Editing a minibinder against a Sulfolobaceae ferredoxin subunit

The target was the ferredoxin subunit of nitrite reductase and ring-hydroxylating dioxygenase from Sulfolobaceae.

Target sequence: MPWYKRIINQIITADQLFHFYIPVSGLKSVIVDRPEMRVGEKKKVLIGDKEILLFYLGGDRYLAFDSKCPHLGCDLSKVGVLIREELVCQCHFSHFSVVDGRPIKGASKRPIRVYPVKVEGGKLILG

Starting binder sequence: SPEKLREIIESARKILAMFPDENDRKAILEIVEDILKKAPNITLADREEFYTRFTEIVDKNYLGDEEKERELYAHMDRIIALA

The predicted pose of the binder on its target:
């Protein structure tokens, strides 16, 4: 299965899980203007009181995470890269699933928070 | 430079002081030796290998101890940056 289809399937499953788990981003979506980004670019944005790491994948596709590595707090806007289906912190090589943020390998044993992203018109809905 | 090498040795000694097991100390010394052999041409793949090996030793002895982890990784970060 292509990695983007696995992401879509996890989004559907995560929507059902919100009735079972307390949502990581809280209970309300945040709407922001769609930032100007090149394909493959990452940008740290302030959304509410949180610093969010946003990756632009082209079209309407974004990925959003906490901007700090849960291992020892490295700034992922500087040292975070996407490799296939993983977010990799290049400080100590913690690898996280882009789908649910779970640690895959490396130094971090704690997950990174993933924020669902939806595009509507010129806006991003983070939630 | 002689100053960078002295700082590398000091940082390595600080790491070794935190590991009483002889096999762990030997594994750490092998990591440091491999770093010095690759310097100054350490690639990103090399860094991932070094940290993977280091993390295994740190996890064996200090899993969940954030204060000790922070200290150990700070010393290893310094070694790799100076090499």
């Amino acid at each position: 299965m292509p990695w983007y289809k696995r992401i879509i399937n996890q989004i559907i499953t995560a929507d059902q899980l919100f009735h079972f788990y307390i949502p990581v981003s809280g209970l309300k979506s945040v709407i922001v203007d769609r930032p100007e980004m090149r394909v493959g670019e990452k940008k740290k944005v302030l959304i509410g009181d949180k610093e969010i790491l946003l990756f632009y994948l082209g079209g309407d596709r974004y990925l959003a995470f906490d901007s700090k590595c849960p291992h020892l707090g490295c700034d992922l806007s500087k040292v975070g890269v996407l490799i296939r289906e993983e977010l990799v912190c290049q400080c100590h090589f913690s690898h996280f699933s882009v789908v649910d943020g779970r640690p895959i390998k490396g130094a971090s044993k704690r997950p990174i928070r993933v924020y669902p992203v939806k595009v509507e018109g010129g806006k991003l809905i983070l939630g | 430079s002689p100053e960078k090498l002295r700082e590398i040795i000091e940082s390595a000694r600080k790491i070794l002081a935190m590991f009483p097991d002889e096999n762990d100390r030997k594994a750490i010394l092998e990591i440091v030796e491999d770093i010095l052999k690759k310097a100054p041409n350490i690639t990103l793949a090399d860094r991932e290998e070094f940290y993977t090996r280091f993390t295994e030793i740190v996890d064996k002895n200090y899993l969940g101890d954030e204060e000790k982890e922070r200290e150990l990784y700070a010393h290893m970060d310094r070694i790799i940056a100076l090499a």

All structures were computed rather than measured, so every effect on binding is a prediction.

Round 1. The predicted consequence of Arg47→Phe, Asp59→Tyr and Leu63→Lys was greatly weakened binding. In the parent sequence, binder Arg47 hydrogen-bonded to the backbone of target Gln90 and Cys91 and lay against Phe93, while binder Asp59 formed a salt bridge with target Lys109 and binder Leu63 rested against that lysine. The variant could not be placed reliably. Phenylalanine cannot donate those hydrogen bonds, and the other edits exchanged an attractive charge near Lys109 for a repulsive one, so any of them could have contributed.

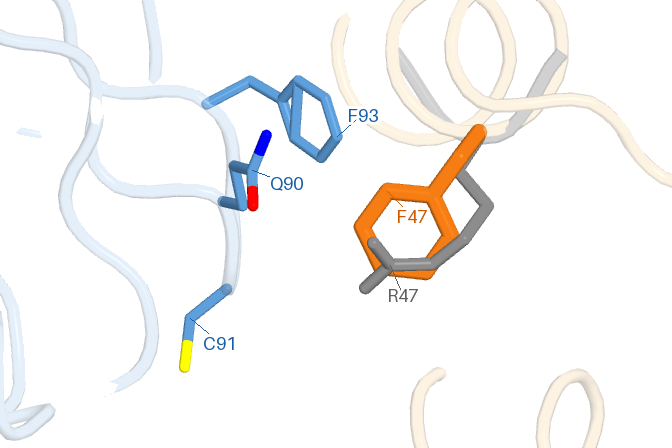
Arg47→Phe, overlaid on the parent pose near target Gln90, Cys91 and Phe93, with the old side chain gray, the new one orange and target residues blue. These views use one predicted model apiece and draw its polar contacts as dashes; the text counts only contacts that most of the models share.

Round 2. Glu48→Gln and Tyr51→Arg left the design a far weaker binder in the prediction. Binder Glu48 had touched target Phe93 and hydrogen-bonded to His95, and binder Tyr51 had nestled against target His92 and Phe93. No dependable arrangement emerged for the variant. Losing an acid and replacing a ring with a flexible cation plausibly suited this aromatic patch poorly.

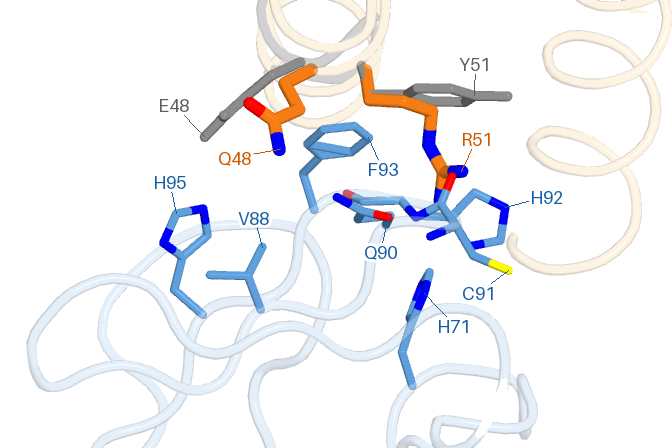
Glu48→Gln and Tyr51→Arg, overlaid on the parent pose near target His92, Phe93 and His95.

Round 3. In the Leu44→Met, Tyr51→Trp variant, the binder's modelled hold on the target was essentially unchanged. Methionine met target Gln90 and Phe93 as leucine had. Tryptophan stayed against target His92 and Phe93 and added a hydrogen bond to the Cys91 backbone. Elsewhere, binder Tyr73 reached target Ala107 and binder Asp77 settled against His92, but binder Arg70 lost its hydrogen bond to the target Leu72 backbone. A larger ring evidently fitted, without net benefit, and the parent sequence was retained.

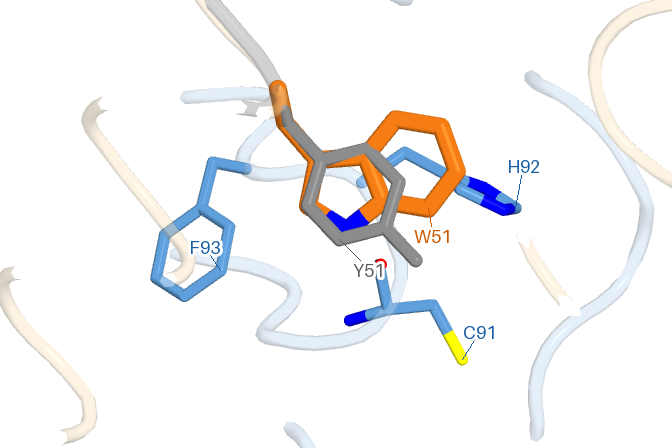
Tyr51→Trp beside target Cys91, His92 and Phe93.

Round 4. The computed consequence of Leu44→Tyr, Glu48→Arg and Asp59→Glu was much weaker binding. The original residues had engaged target Gln90 and Phe93, Phe93 and His95, and Lys109, respectively; the variant's position was too uncertain to assign contacts. Charge reversal near target His95 was the most drastic chemical change, although the bulkier tyrosine or longer acid might also have interfered.

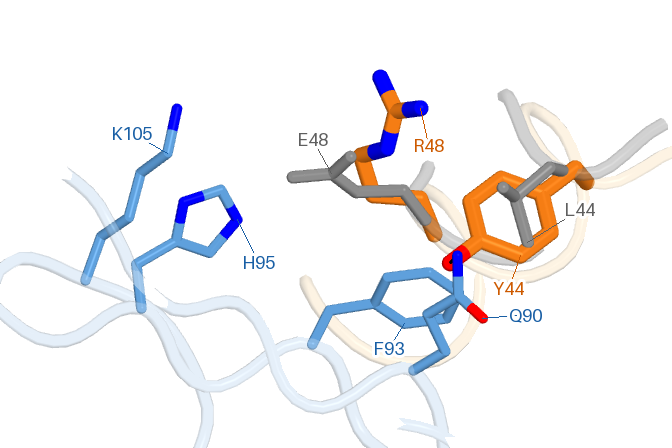
Leu44→Tyr and Glu48→Arg with target Gln90, Phe93, His95 and Lys105.

Round 5. Leu44→Ile and Arg70→Lys left the design about as good a predicted binder as before. Isoleucine kept contact with target Phe93 but not Gln90. Lysine still lay along target Leu72, without arginine's hydrogen bond to its backbone, and binder Glu66 gained a salt bridge with target Arg110. The lost interactions appeared either dispensable or compensated, and neither edit was adopted.

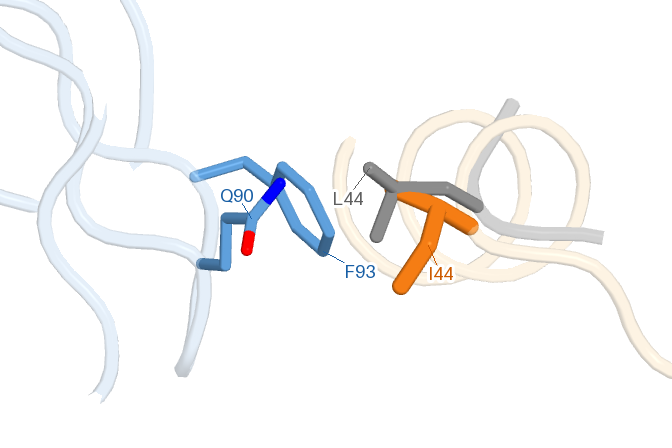
Leu44→Ile near target Gln90 and Phe93.

Round 6. In the Leu44→Ile, Glu69→Asp, Tyr73→Phe variant, the binder's hold on the target was predicted to be stronger. Isoleucine again touched only target Phe93, and the shorter Asp69 preserved the hydrogen bond to target His71. Binder Phe73 remained against target His71 and His92, exchanging contact with Leu72 for Ala107, while binder Arg70 lost its backbone hydrogen bond. Removing the hydroxyl may have seated the ring better, and a shorter acid has less freedom to lose on binding, but neither effect was isolated. All three edits entered the parent sequence.

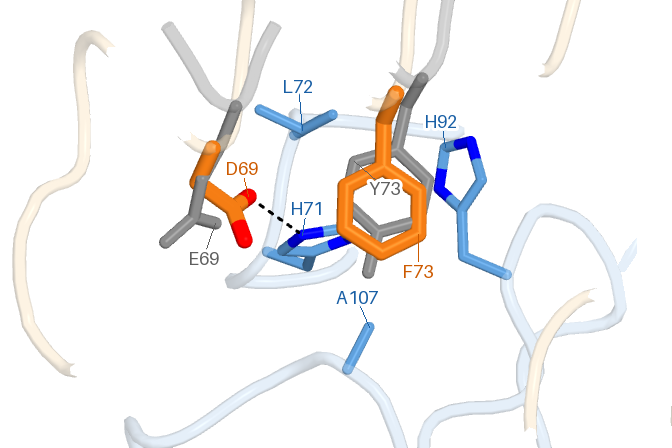
Tyr73→Phe and Glu69→Asp with target His71, Leu72, His92 and Ala107.

Round 7. The modelled consequence of Tyr51→Met and Arg70→Lys was sharply weakened binding. The tyrosine had covered target His92 and Phe93, and the arginine had flanked Leu72; the variant found no credible placement. Because Lys70 had been tolerated in round 5, suspicion fell on position 51, where hydrophobicity without a flat ring seemed insufficient.

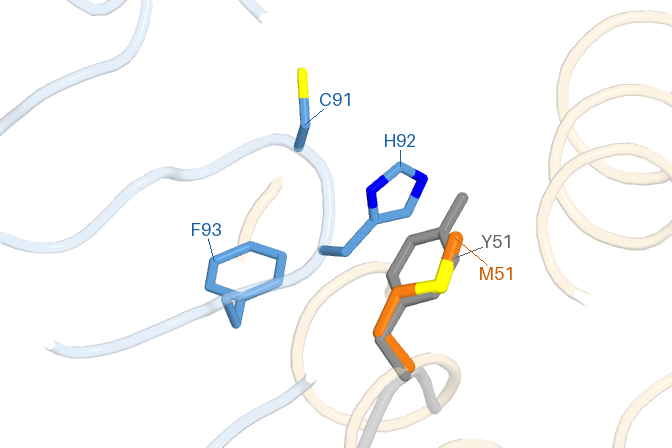
Tyr51→Met beside target Cys91, His92 and Phe93.

Round 8. Ile44→Phe and Arg47→Gln left the design a weaker binder by prediction. Binder Phe44 extended beyond target Phe93 to Ile83 and Gln90, and binder Glu48 acquired a salt bridge with target Lys105. Glutamine, however, kept only the Phe93 contact and lost arginine's hydrogen bonds to the target Gln90 and Cys91 backbone. The added contacts apparently could not replace a long donor reaching those carbonyls.

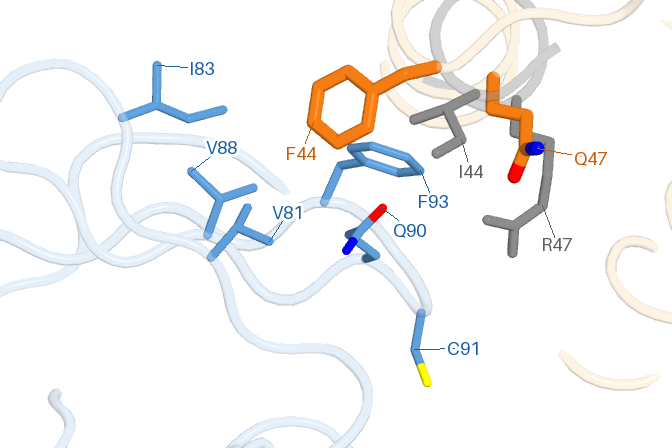
Ile44→Phe and Arg47→Gln with target Ile83, Gln90, Cys91 and Phe93.

Round 9. In the Arg47→Asn, Glu48→Trp, Arg70→Tyr variant, the computed hold on the target was far weaker. No trustworthy complex was obtained. Asparagine was probably too short to reach the target Gln90 and Cys91 backbone, tryptophan removed the carboxylate facing His95, and tyrosine put a rigid ring where a flexible chain had met Leu72. Their shares of the loss could not be separated.

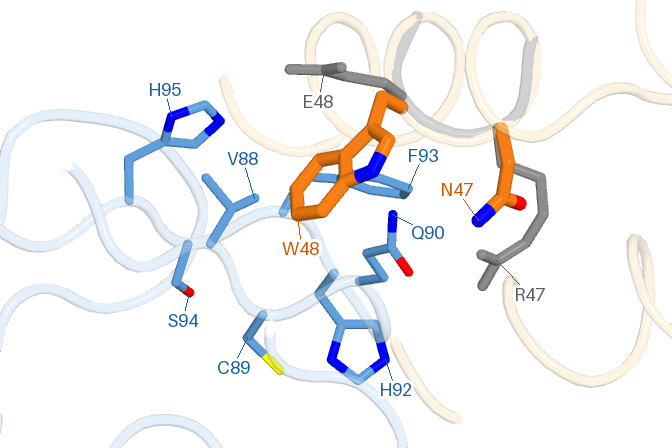
Glu48→Trp and Arg47→Asn, overlaid on the parent pose near target Gln90, Phe93 and His95.

Round 10. The expected consequence of Arg70→Lys and Ala74→Lys was roughly preserved binding. Lysine at 70 lay against target Leu72 just as arginine had, suggesting that the aliphatic stem supplied this contact. Binder position 74 had no lasting contact with the target before or after. The parent sequence stayed as it was.

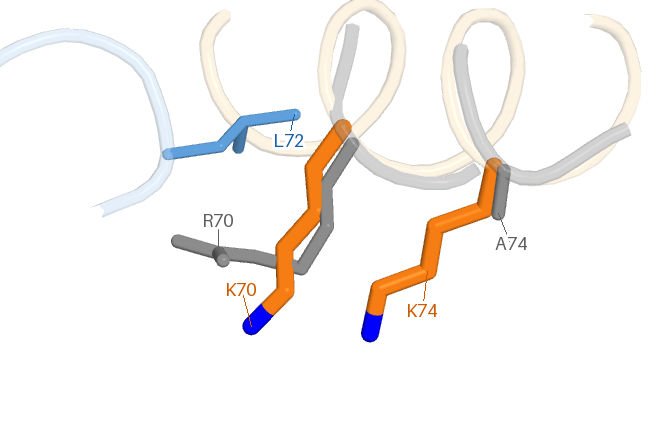
Arg70→Lys and Ala74→Lys with target Leu72.

Round 11. Thr52→Asp and Glu66→Arg left the design a stronger predicted binder. Binder position 52, previously without a stable contact, now grazed target Phe93. Binder Arg66 gave up glutamate's salt bridge with target Arg110, lying against that residue despite their like charges, and hydrogen-bonded to the target His71 backbone. Binder Asp69 also gained close contact with His71. Firmer anchoring of this target loop may have outweighed the repulsion, although Asp52 could have contributed. Both edits were carried forward.

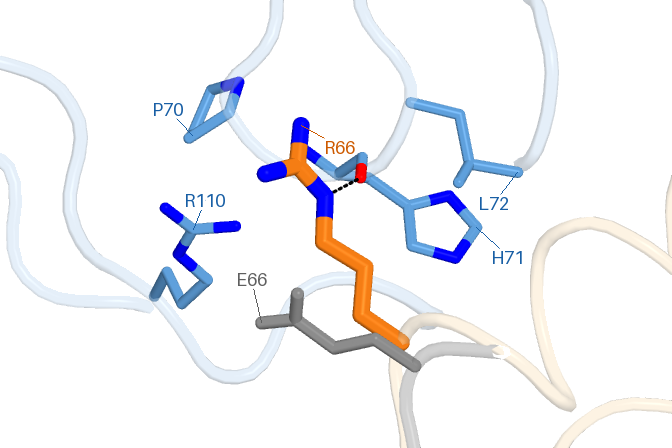
Glu66→Arg with target Pro70, His71, Leu72 and Arg110.

Round 12. In the Phe73→Ile, Asp77→Leu variant, the modelled hold on the target was much weaker. In the current parent sequence, binder Phe73 lay among target His71, Leu72, His92 and Ala107, and binder Asp77 hydrogen-bonded to His92. The variant's binding geometry was unresolved. Isoleucine lacks a broad ring face and leucine cannot accept a hydrogen bond, so both edits plausibly deprived the target histidines of suitable partners.

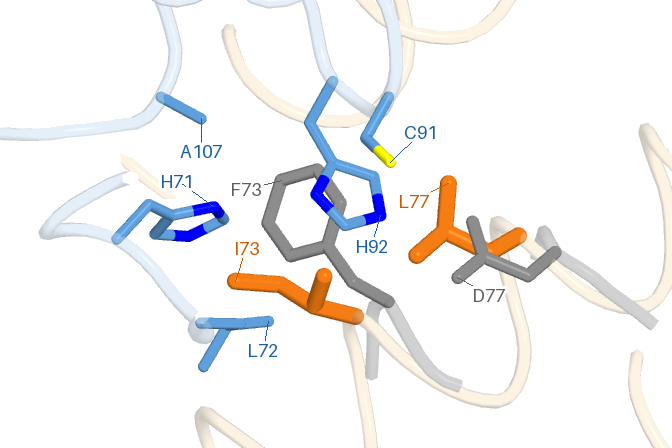
Phe73→Ile and Asp77→Leu, overlaid on the parent pose near target His71, Leu72, His92 and Ala107.

Round 13. The predicted consequence of Arg47→Trp, Glu48→Pro and Phe73→Tyr was weakened binding. Binder Trp47 and Pro48 still touched target Phe93, but the hydrogen bonds to Gln90, Cys91 and His95 disappeared. Binder Tyr73 kept target His71, His92 and Ala107 while losing Leu72, and binder Ile44 parted from Phe93. Nonpolar contact seemed a poor substitute for the hydrogen bonds, and proline may also have distorted the binder's third helix.

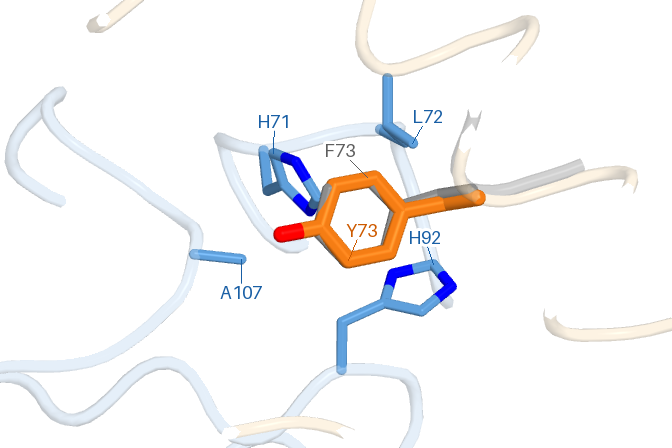
Phe73→Tyr with target His71, Leu72, His92 and Ala107.

Round 14. Asn23→Asp and Ile28→Phe left the design an approximately equal binder in the calculation. Both positions lay in the binder's second helix and made no persistent target contact in either form, consistent with the neutral result. The edits were not kept.

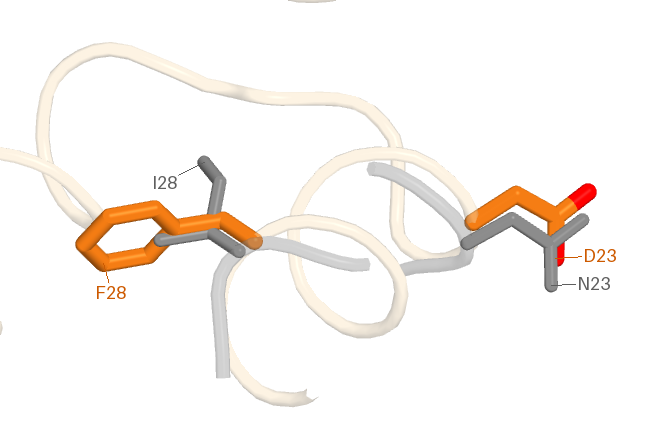
Asn23→Asp and Ile28→Phe, with no target residue near enough to be drawn.

Round 15. In the Tyr51→Glu, Asp77→Ser variant, the binder's predicted hold was greatly reduced. Both original residues had engaged target His92, the tyrosine through its ring and the aspartate through a hydrogen bond, and the variant could not be positioned with any certainty. Glutamate brought charge where a ring had met target Phe93, while serine was perhaps too short to reach the histidine.

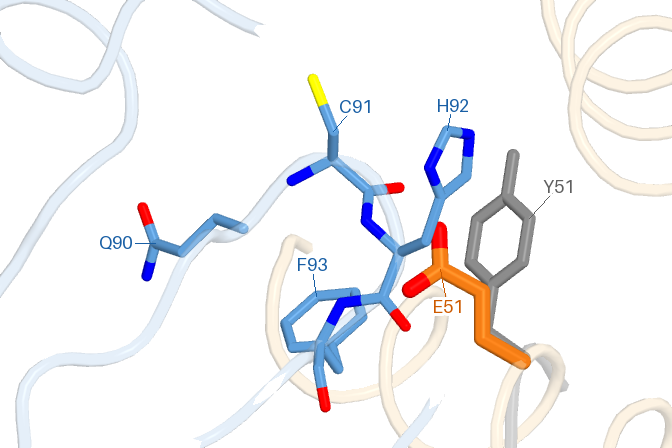
Tyr51→Glu, overlaid on the parent pose near target Cys91, His92 and Phe93.

Round 16. The computed consequence of Asn23→Asp and Glu33→Lys was strengthened binding. Neither second-helix position touched the target consistently before or after, and the only interface change was that binder Arg66 no longer lay against target Arg110, though it remained nearby. The contacts did not explain the gain. Asp23 had been part of a neutral pair in round 14, hinting at a role for Lys33 without establishing one. Both edits joined the parent sequence.

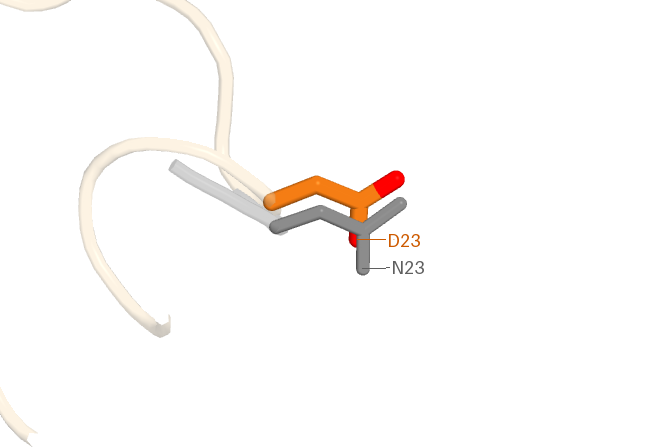
Asn23→Asp, with no target residue within drawing range.

Round 17. Arg47→Phe, Glu48→Phe and Tyr51→Leu left the design a much poorer predicted binder. No convincing complex was modelled. The edits removed the side chains that hydrogen-bonded to target Gln90, Cys91 and His95, along with the ring against His92 and Phe93. A more hydrophobic face apparently could not reproduce that arrangement.

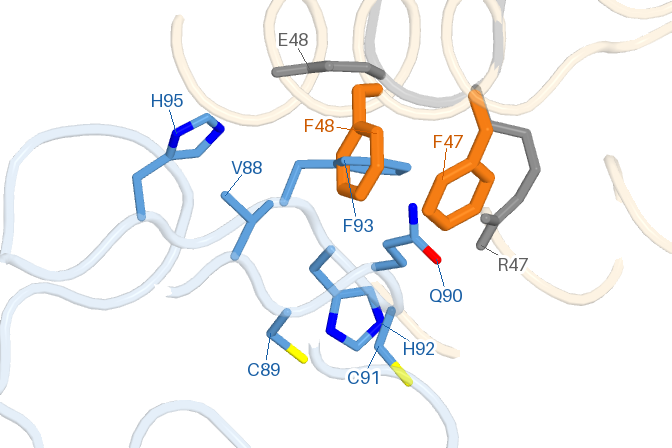
Glu48→Phe and Arg47→Phe, overlaid on the parent pose near target Gln90, Cys91, Phe93 and His95.

The best design was that of round 16, combining Asn23→Asp, Glu33→Lys, Leu44→Ile, Thr52→Asp, Glu66→Arg, Glu69→Asp and Tyr73→Phe. It was predicted to bind far better than the starting design, with a confidently modelled interface.

Final binder sequence: SPEKLREIIESARKILAMFPDEDDRKAILEIVKDILKKAPNITIADREEFYDRFTEIVDKNYLGDREKDRELFAHMDRIIALA

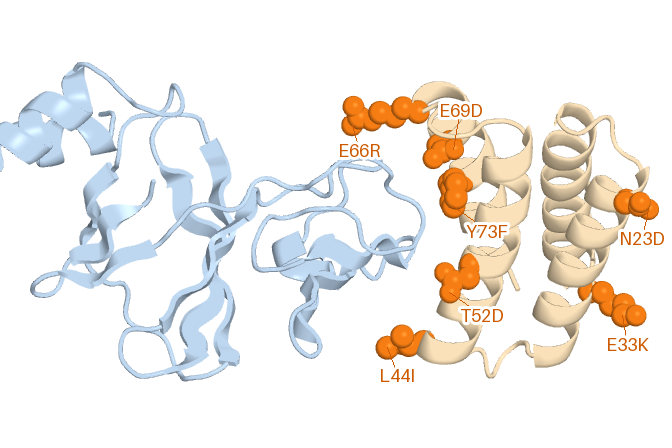
The whole final complex, with the target pale blue, the binder pale orange and side chains differing from the start as orange spheres.

The predictions favored a binder whose third and fourth helices presented aromatic rings, surrounded by polar anchors, to target His71, His92 and Phe93. Binder position 51 suited tyrosine or tryptophan against His92 and Phe93, and position 73 suited an aromatic residue, phenylalanine in the best design, between the histidines. Among the anchors, binder Arg47 reached the target Gln90 and Cys91 backbone, Glu48 met His95, Asp77 met His92, and Asp69 and Arg66 held His71. Binder Asp59 and Leu63 supplied an acid and a nonpolar neighbor for target Lys109. There was more latitude at binder position 44, which accepted leucine, isoleucine or methionine, and at 70, which accepted arginine or lysine.

The predictions disfavored nonaromatic residues at binder positions 51 and 73, and the replacement of Arg47, Glu48 or Asp77, even by hydrophobic residues that kept some contact. Since edits were always made in combination, these preferences remained inferences from recurring patterns.